# Nanobody mutations against an ASCH domain protein

The target is an ASCH domain-containing protein from Enterobacterales.

Target sequence: MQQLTLVPRLMPAVRSGEKTSTIRWQEGDITMGPLRLVNQHDETDAVIVWVTQVDTLRLSEVAATLGKQEEWPDEVLLEGMREHYPEIRLSSEVQLITHLTPAETLQKLTKQ

Starting nanobody, numbered sequentially: EVQLQESGGGLVQAGGSLRLSCAASGRTGSIEEMGWFRQAPGKEREFVAEILWKSGYTYYADSVKGRFTISRDNAKNTVYLQMNSLKPEDTAVYYCAAGNFFSDRPAYWGQGTQVTVSS

Co-folded model of the target and the binder:
Amino acid sequence: MQQLTLVPRLMPAVRSGEKTSTIRWQEGDITMGPLRLVNQHDETDAVIVWVTQVDTLRLSEVAATLGKQEEWPDEVLLEGMREHYPEIRLSSEVQLITHLTPAETLQKLTKQ
Amino acid sequence: EVQLQESGGGLVQAGGSLRLSCAASGRTGSIEEMGWFRQAPGKEREFVAEILWKSGYTYYADSVKGRFTISRDNAKNTVYLQMNSLKPEDTAVYYCAAGNFFSDRPAYWGQGTQVTVSS
């Protein structure tokens, strides 16, 4: 099963279903289907989500794609992404990975 | 840009209570979560509690569960931390923080307010 690490602070937002996307730059390929999101500081703290879409697009296009233009103006988005990717630019091509919530993922898996 | 202003810190005896407040101003539309961190002398800053802005879901560090309650007033862009059954080990500088769901760290931090719990 494919996996991505996540900082501990963001695990609750994923578990609650409020965070349903992640932005990655120059990392391994992610495909549709099950994805294990793992706390980078605790391998036993993980959650399964179902990837429904993977877009490759410019970082500058991500906020509009998610309908978050007011929450994520360019300056805010760039500053936050540079915490993990110091060389990233608004023109950088990123993967936008969209997934179901953990609850929706569980429902999808148990209905099969 | 977002500014965070804490208030409510102070000195309290063990078993006592304090209520911290943190008011956000500026570009508050970029806030997706708010919370509290603390730092005791000689220790790393540690997570205490957070509240997700739209849903109101709350999350707590194990060390404070059942004793601390985070809440919000969306109309005032303010979060509160009600701290009950305080222990000397809760002594720290408490920082308000606010952020989003894509960056590794909270983007905005307050200046901190001292909480001292005497035995």

All structures and changes in binding described here are computed predictions, and none has been checked by measurement.

## Step 1: F102D

Problem: In the binder's CDR3, F102 packs against target W72, V76, L77, G80 and M81. How does F102D compare with the starting design?

Solution: It is disfavored by the calculation, so the starting design remains the current lead. The pose shifts, and D102 forms salt bridges with target K19 and K68 and a hydrogen bond to S21, keeping only W72 of its old partners. These polar gains probably cannot replace a ring buried in a hydrophobic patch.

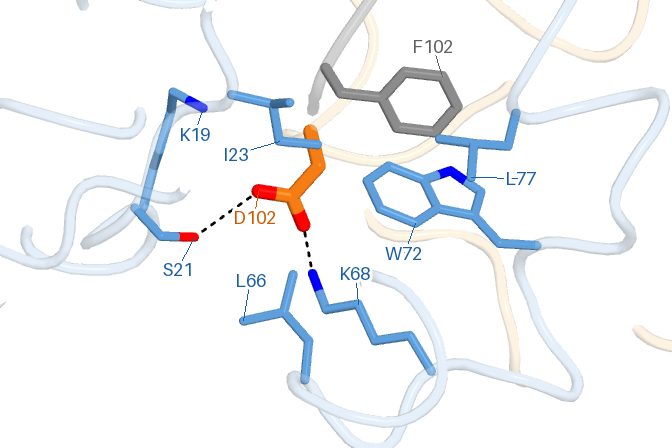
F102D near target K19, S21, K68 and W72, with the old side chain gray, the new one orange and target residues blue. These views use one predicted model apiece and draw its polar contacts as dashes; the text counts only contacts that most of the models share.

## Step 2: G29S and N100Q

Problem: G29 in CDR1 grazes target E71, and N100 in CDR3 makes a backbone hydrogen bond with target R9. What happens with G29S and N100Q together?

Solution: The pair is favored by the calculation and becomes the current lead. Q100 keeps the backbone bond and reaches target W72. S29 remains peripheral, while binder S30 now rests against target E71. The added packing may explain the gain, but neither mutation is tested alone.

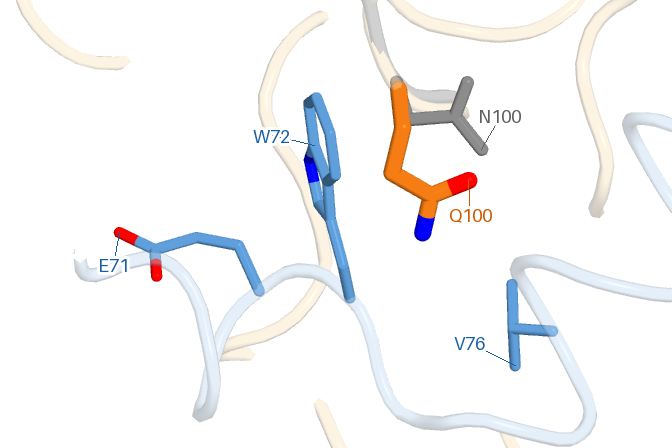
N100Q beside target E71, W72 and V76.

## Step 3: F101Y

Problem: F101 in CDR3 lies against target L10, A13, E18 and K19, with a backbone hydrogen bond to K19. Does the hydroxyl added by F101Y matter?

Solution: The calculation finds little difference, and the lead stands. Y101 gains a hydrogen bond to target E18 but loses L10, and binder F102 loses target G80. The gains and losses may cancel.

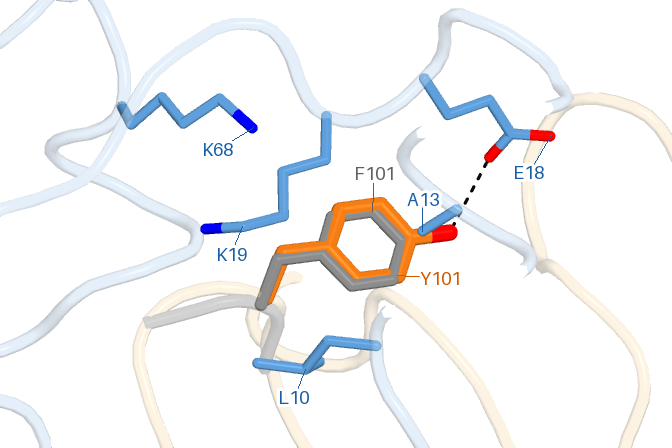
F101Y among target L10, A13, E18 and K19.

## Step 4: E32L

Problem: E32 in CDR1 forms a salt bridge with target K68, hydrogen-bonds to W72 and packs against E71 and W72. What follows from E32L?

Solution: The calculation strongly disfavors it, and the lead is unchanged. The variant has no reliably modelled position on the target. Leucine can make neither the salt bridge nor the side-chain hydrogen bond, which suggests that these help anchor CDR1.

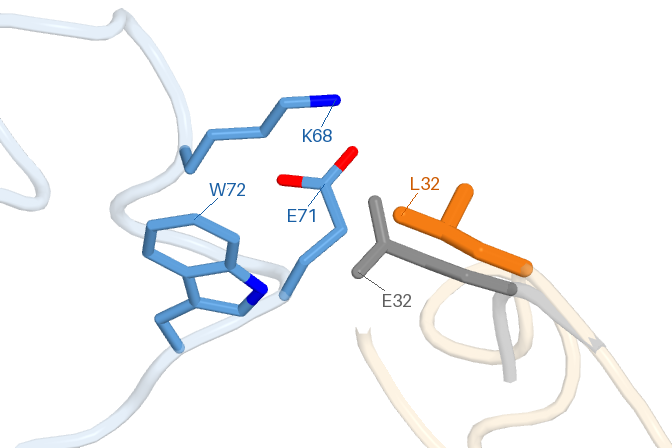
E32L with target K68, E71 and W72.

## Step 5: F101W and F102I

Problem: In CDR3, F101 contacts target L10, A13, E18 and K19, while F102 covers W72, V76, L77 and G80. How do F101W and F102I fare together?

Solution: They are disfavored by the calculation and dropped. W101 extends to target K68 and W72 but loses L10 and the backbone bond to K19. I102 trades target V76 and G80 for M81. Binder E32 also loses its packing on target W72 and sits near the like-charged E71. Either mutation could be responsible.

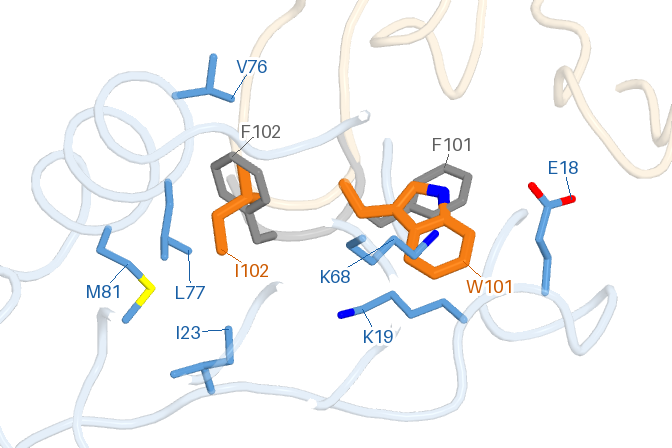
F101W and F102I near target E18, K19, K68, V76, L77 and M81.

## Step 6: F102Y

Problem: F102Y adds a hydroxyl to the CDR3 ring that meets target W72, V76, L77 and G80. What is the effect?

Solution: This mutation is strongly disfavored by the calculation, so F102 stays. Y102 keeps those partners and even hydrogen-bonds to the backbone of target V76 and L77, although binder D104 loses its backbone bond to target R9. Burying a hydroxyl here may be costly, but the contacts do not explain so large a penalty.

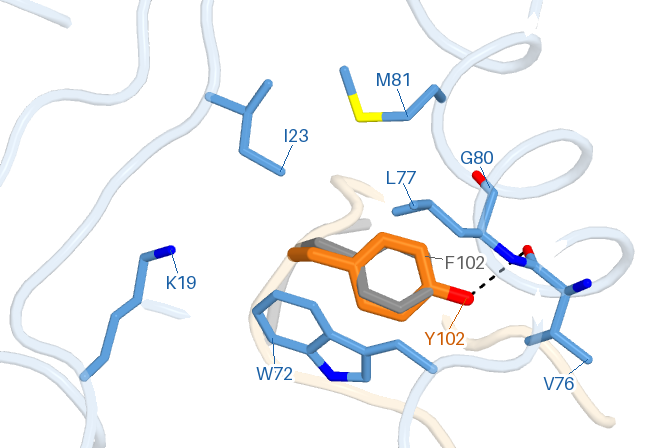
F102Y against target W72, V76, L77 and G80.

## Step 7: R27K and D104Q

Problem: R27 in CDR1 rests on target P73. D104 in CDR3 packs against target V7, hydrogen-bonds to H84 and makes a backbone bond with R9. How does R27K with D104Q compare?

Solution: The calculation disfavors the pair, leaving the lead in place. K27 only brushes target P73. Q104 gains a backbone bond to target E83 but loses the hydrogen bond to H84. The loss at either position could account for the result.

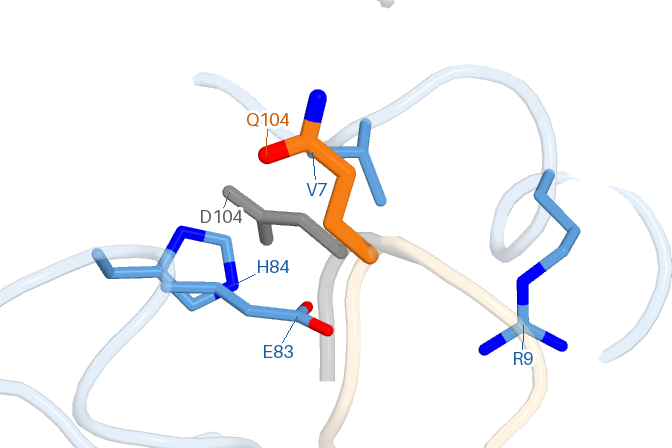
D104Q near target V7, R9, E83 and H84.

## Step 8: F102V and D104F

Problem: Within CDR3, F102 sits on target W72, V76, L77 and G80, and D104 meets V7, R9 and H84. What do F102V and D104F do together?

Solution: The combination is disfavored by the calculation and is not kept. V102 exchanges target V76 for M81. F104 packs against target V7, E83 and H84 but cannot reproduce the hydrogen bond to H84. Binder F101 also loses its backbone bond to target K19. A smaller side chain at 102 and the lost hydrogen bonds are all plausible causes.

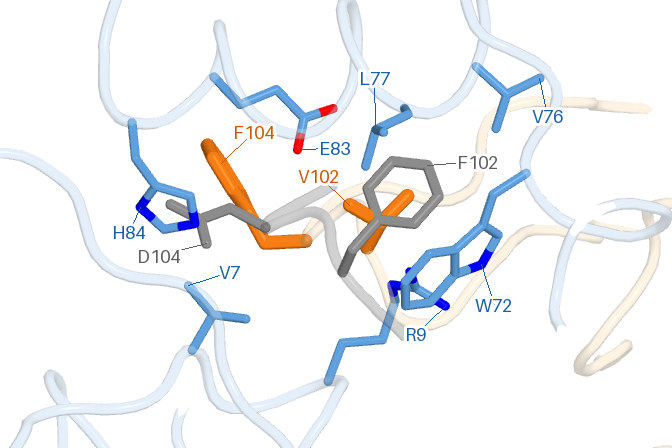
F102V and D104F with target V7, W72, V76, L77, E83 and H84.

## Step 9: S55P and D104M

Problem: S55 in CDR2 hydrogen-bonds to target E18, and D104 in CDR3 to target H84 and, through the backbone, R9. What is predicted for S55P with D104M?

Solution: The calculation strongly disfavors them, and the lead holds. No dependable binding arrangement emerges. Both mutations remove a polar side chain, and proline may also distort CDR2, but their effects cannot be separated.

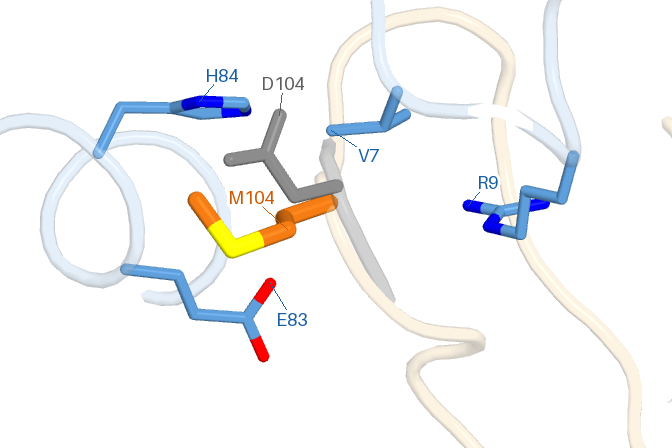
D104M with target V7, R9, E83 and H84.

## Step 10: L52F

Problem: L52 in CDR2 packs against target A13 and E18. How does the bulkier L52F perform?

Solution: It is neither favored nor disfavored by the calculation, so L52 is retained. F52 adds contact with target P12, while binder Q100 loses its backbone bond to target R9. The site seems to accept a larger hydrophobic group without rewarding it.

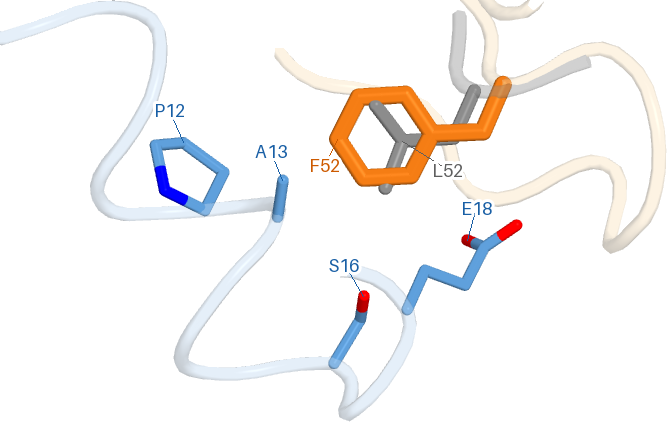
L52F beside target P12, A13, S16 and E18.

## Step 11: E33Q

Problem: E33 in CDR1 forms a salt bridge with target R9. What happens when E33Q removes the charge?

Solution: The predicted result is about the same, and the lead does not change. Q33 makes only glancing contact with target R9 and L10, and hydrogen bonds from binder Q100 to target R9 and binder D104 to target H84 disappear. However, binder E50 takes over the salt bridge with R9, which may compensate.

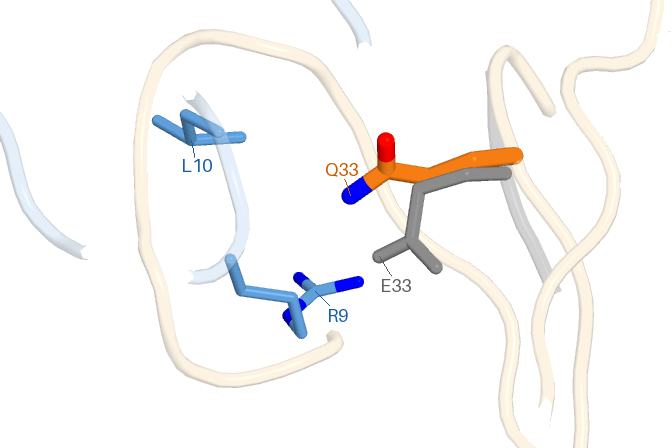
E33Q near target R9 and L10.

## Step 12: E33D

Problem: E33D shortens the same CDR1 side chain, which pairs with target R9, while keeping its charge. How does it fare?

Solution: The mutation is favored by the calculation and joins the current lead. D33 preserves the salt bridge, and binder R105 gains packing against target E83. The shorter, less flexible aspartate may hold R9 in a better geometry, though the contacts say little about why.

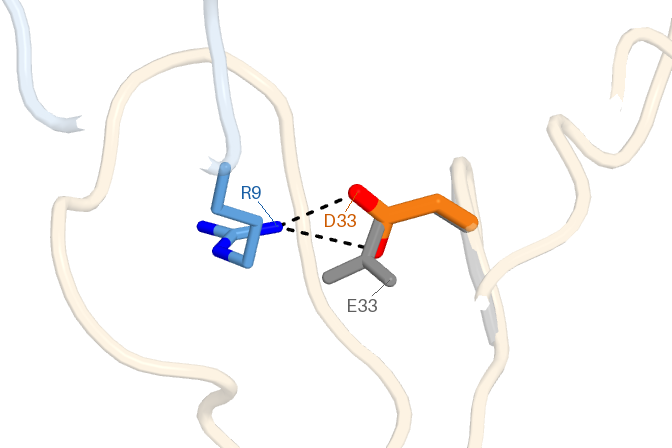
E33D with target R9.

## Step 13: F101Y and F102K

Problem: In CDR3, F101 touches target A13, E18 and K19, and F102 touches W72, V76, L77 and G80. What comes of combining F101Y with F102K?

Solution: The pair is heavily disfavored by the calculation and discarded. The variant cannot be placed on the target with confidence. Because F101Y alone was neutral on an earlier lead, the likelier cause is F102K, which would put a charge into the hydrophobic patch.

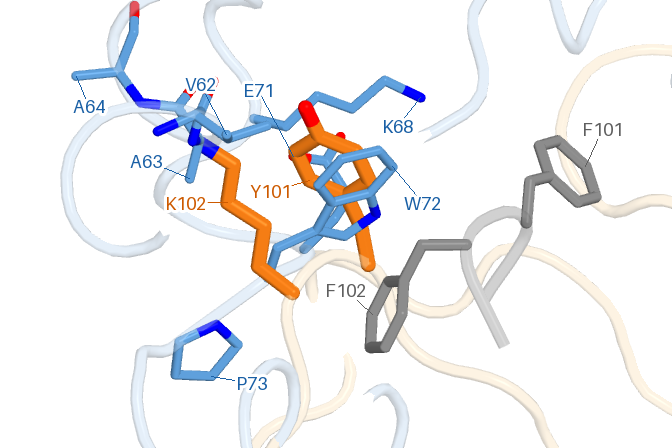
F101Y and F102K, overlaid on the earlier design's pose, near target K68, E71, W72 and P73.

## Step 14: E50N

Problem: E50 in CDR2 makes only marginal contact with target R9 and P12. What does E50N change?

Solution: The calculation favors it, and N50 is carried into the current lead. Its amide hydrogen-bonds to the backbone of target R9. With binder D33 already pairing with that arginine, a neutral hydrogen-bonding group may be more useful than another acid. The gain comes despite binder R105 losing a salt bridge with target E83 and binder E1 approaching the like-charged target E75.

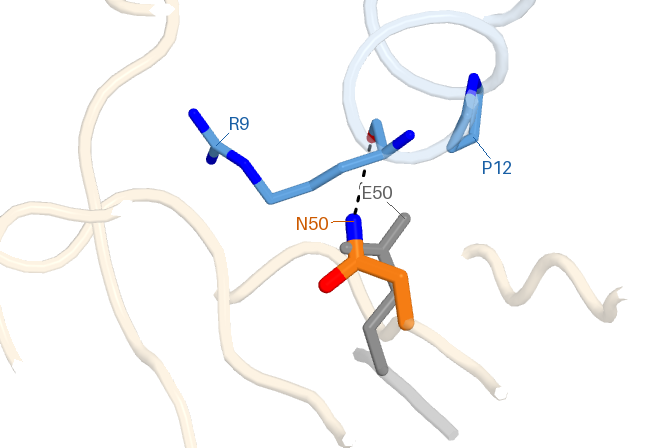
E50N beside target R9 and P12.

## Step 15: L52Q

Problem: In the current lead, L52 of CDR2 packs against target P12, A13 and E18. How does the polar L52Q compare?

Solution: It is disfavored by the calculation, and leucine stays. Q52 still packs against target A13 and E18 and adds hydrogen bonds to S16 and the P12 backbone. These probably fail to repay the cost of stripping water from an amide at a partly nonpolar site.

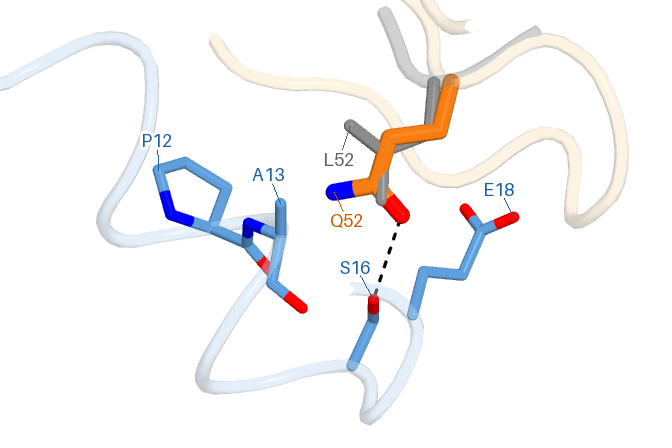
L52Q among target P12, A13, S16 and E18.

## Step 16: L52V and Y59I

Problem: In CDR2, L52 contacts target P12, A13 and E18, while Y59 packs against P8 and P12 and hydrogen-bonds to N39 and D45. What results from L52V with Y59I?

Solution: Together they are favored by the calculation and become the current lead. V52 keeps target P12 and A13 but leaves E18. I59 keeps both prolines and gives up the hydrogen bonds. Binder N50 and Y57 gain packing against target R9 and R15, respectively. Smaller branched side chains may let CDR2 settle closer to this helix, though neither mutation can be credited alone.

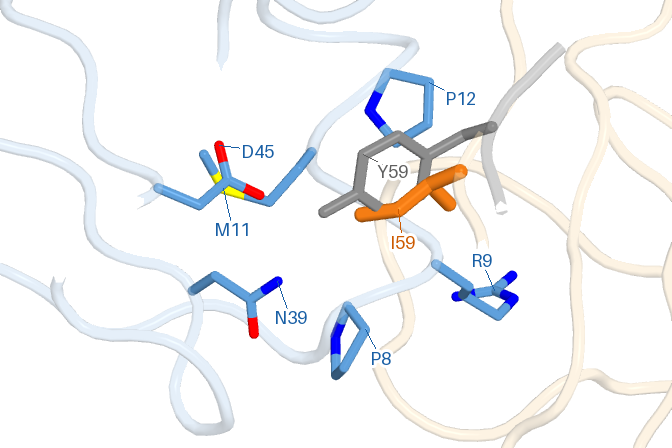
Y59I near target P8, P12, N39 and D45.

## What the predictions favor

The best design carries G29S, E33D, E50N, L52V, Y59I and N100Q. The calculation strongly favors it over the starting nanobody, and its interface is modelled with confidence.

Final sequence: EVQLQESGGGLVQAGGSLRLSCAASGRTSSIEDMGWFRQAPGKEREFVANIVWKSGYTIYADSVKGRFTISRDNAKNTVYLQMNSLKPEDTAVYYCAAGQFFSDRPAYWGQGTQVTVSS

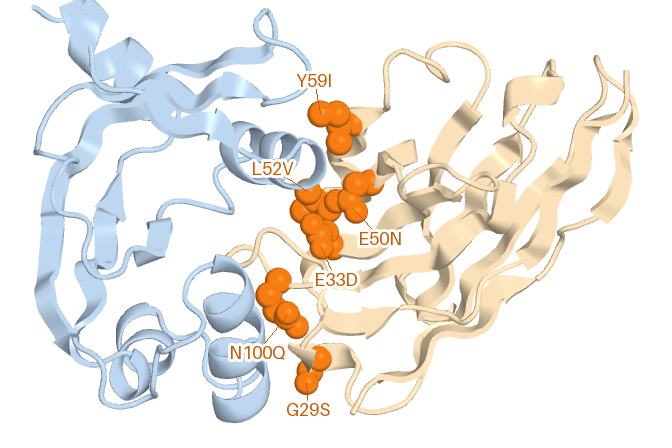
The final complex, with the target pale blue, the binder pale orange and the side chains that differ from the start as orange spheres.

The predictions favor phenylalanine at binder position 102, against the hydrophobic patch formed by target I23, W72, V76, L77, G80 and M81. Every variant that replaces it does worse, even tyrosine. Position 101 accepts phenylalanine or tyrosine, and E32 appears important for holding target K68 and W72.

Around target R9, the preferred arrangement is a short acid at binder position 33 and a neutral amide at 50, supported by backbone hydrogen bonds from CDR3. Compact hydrophobic residues at 52 and 59, favored as a pair, suit target P8, P12 and A13. S29 and Q100 are likewise favored together. Keeping binder S55 for target E18 and binder D104 for target H84 is prudent, although both are changed only alongside other mutations.

The predictions argue against charge or a hydroxyl at 102, leucine at 32 and glutamine at 52. On this target, extra hydrogen bonds do not appear to make up for putting a polar group where nonpolar packing fits.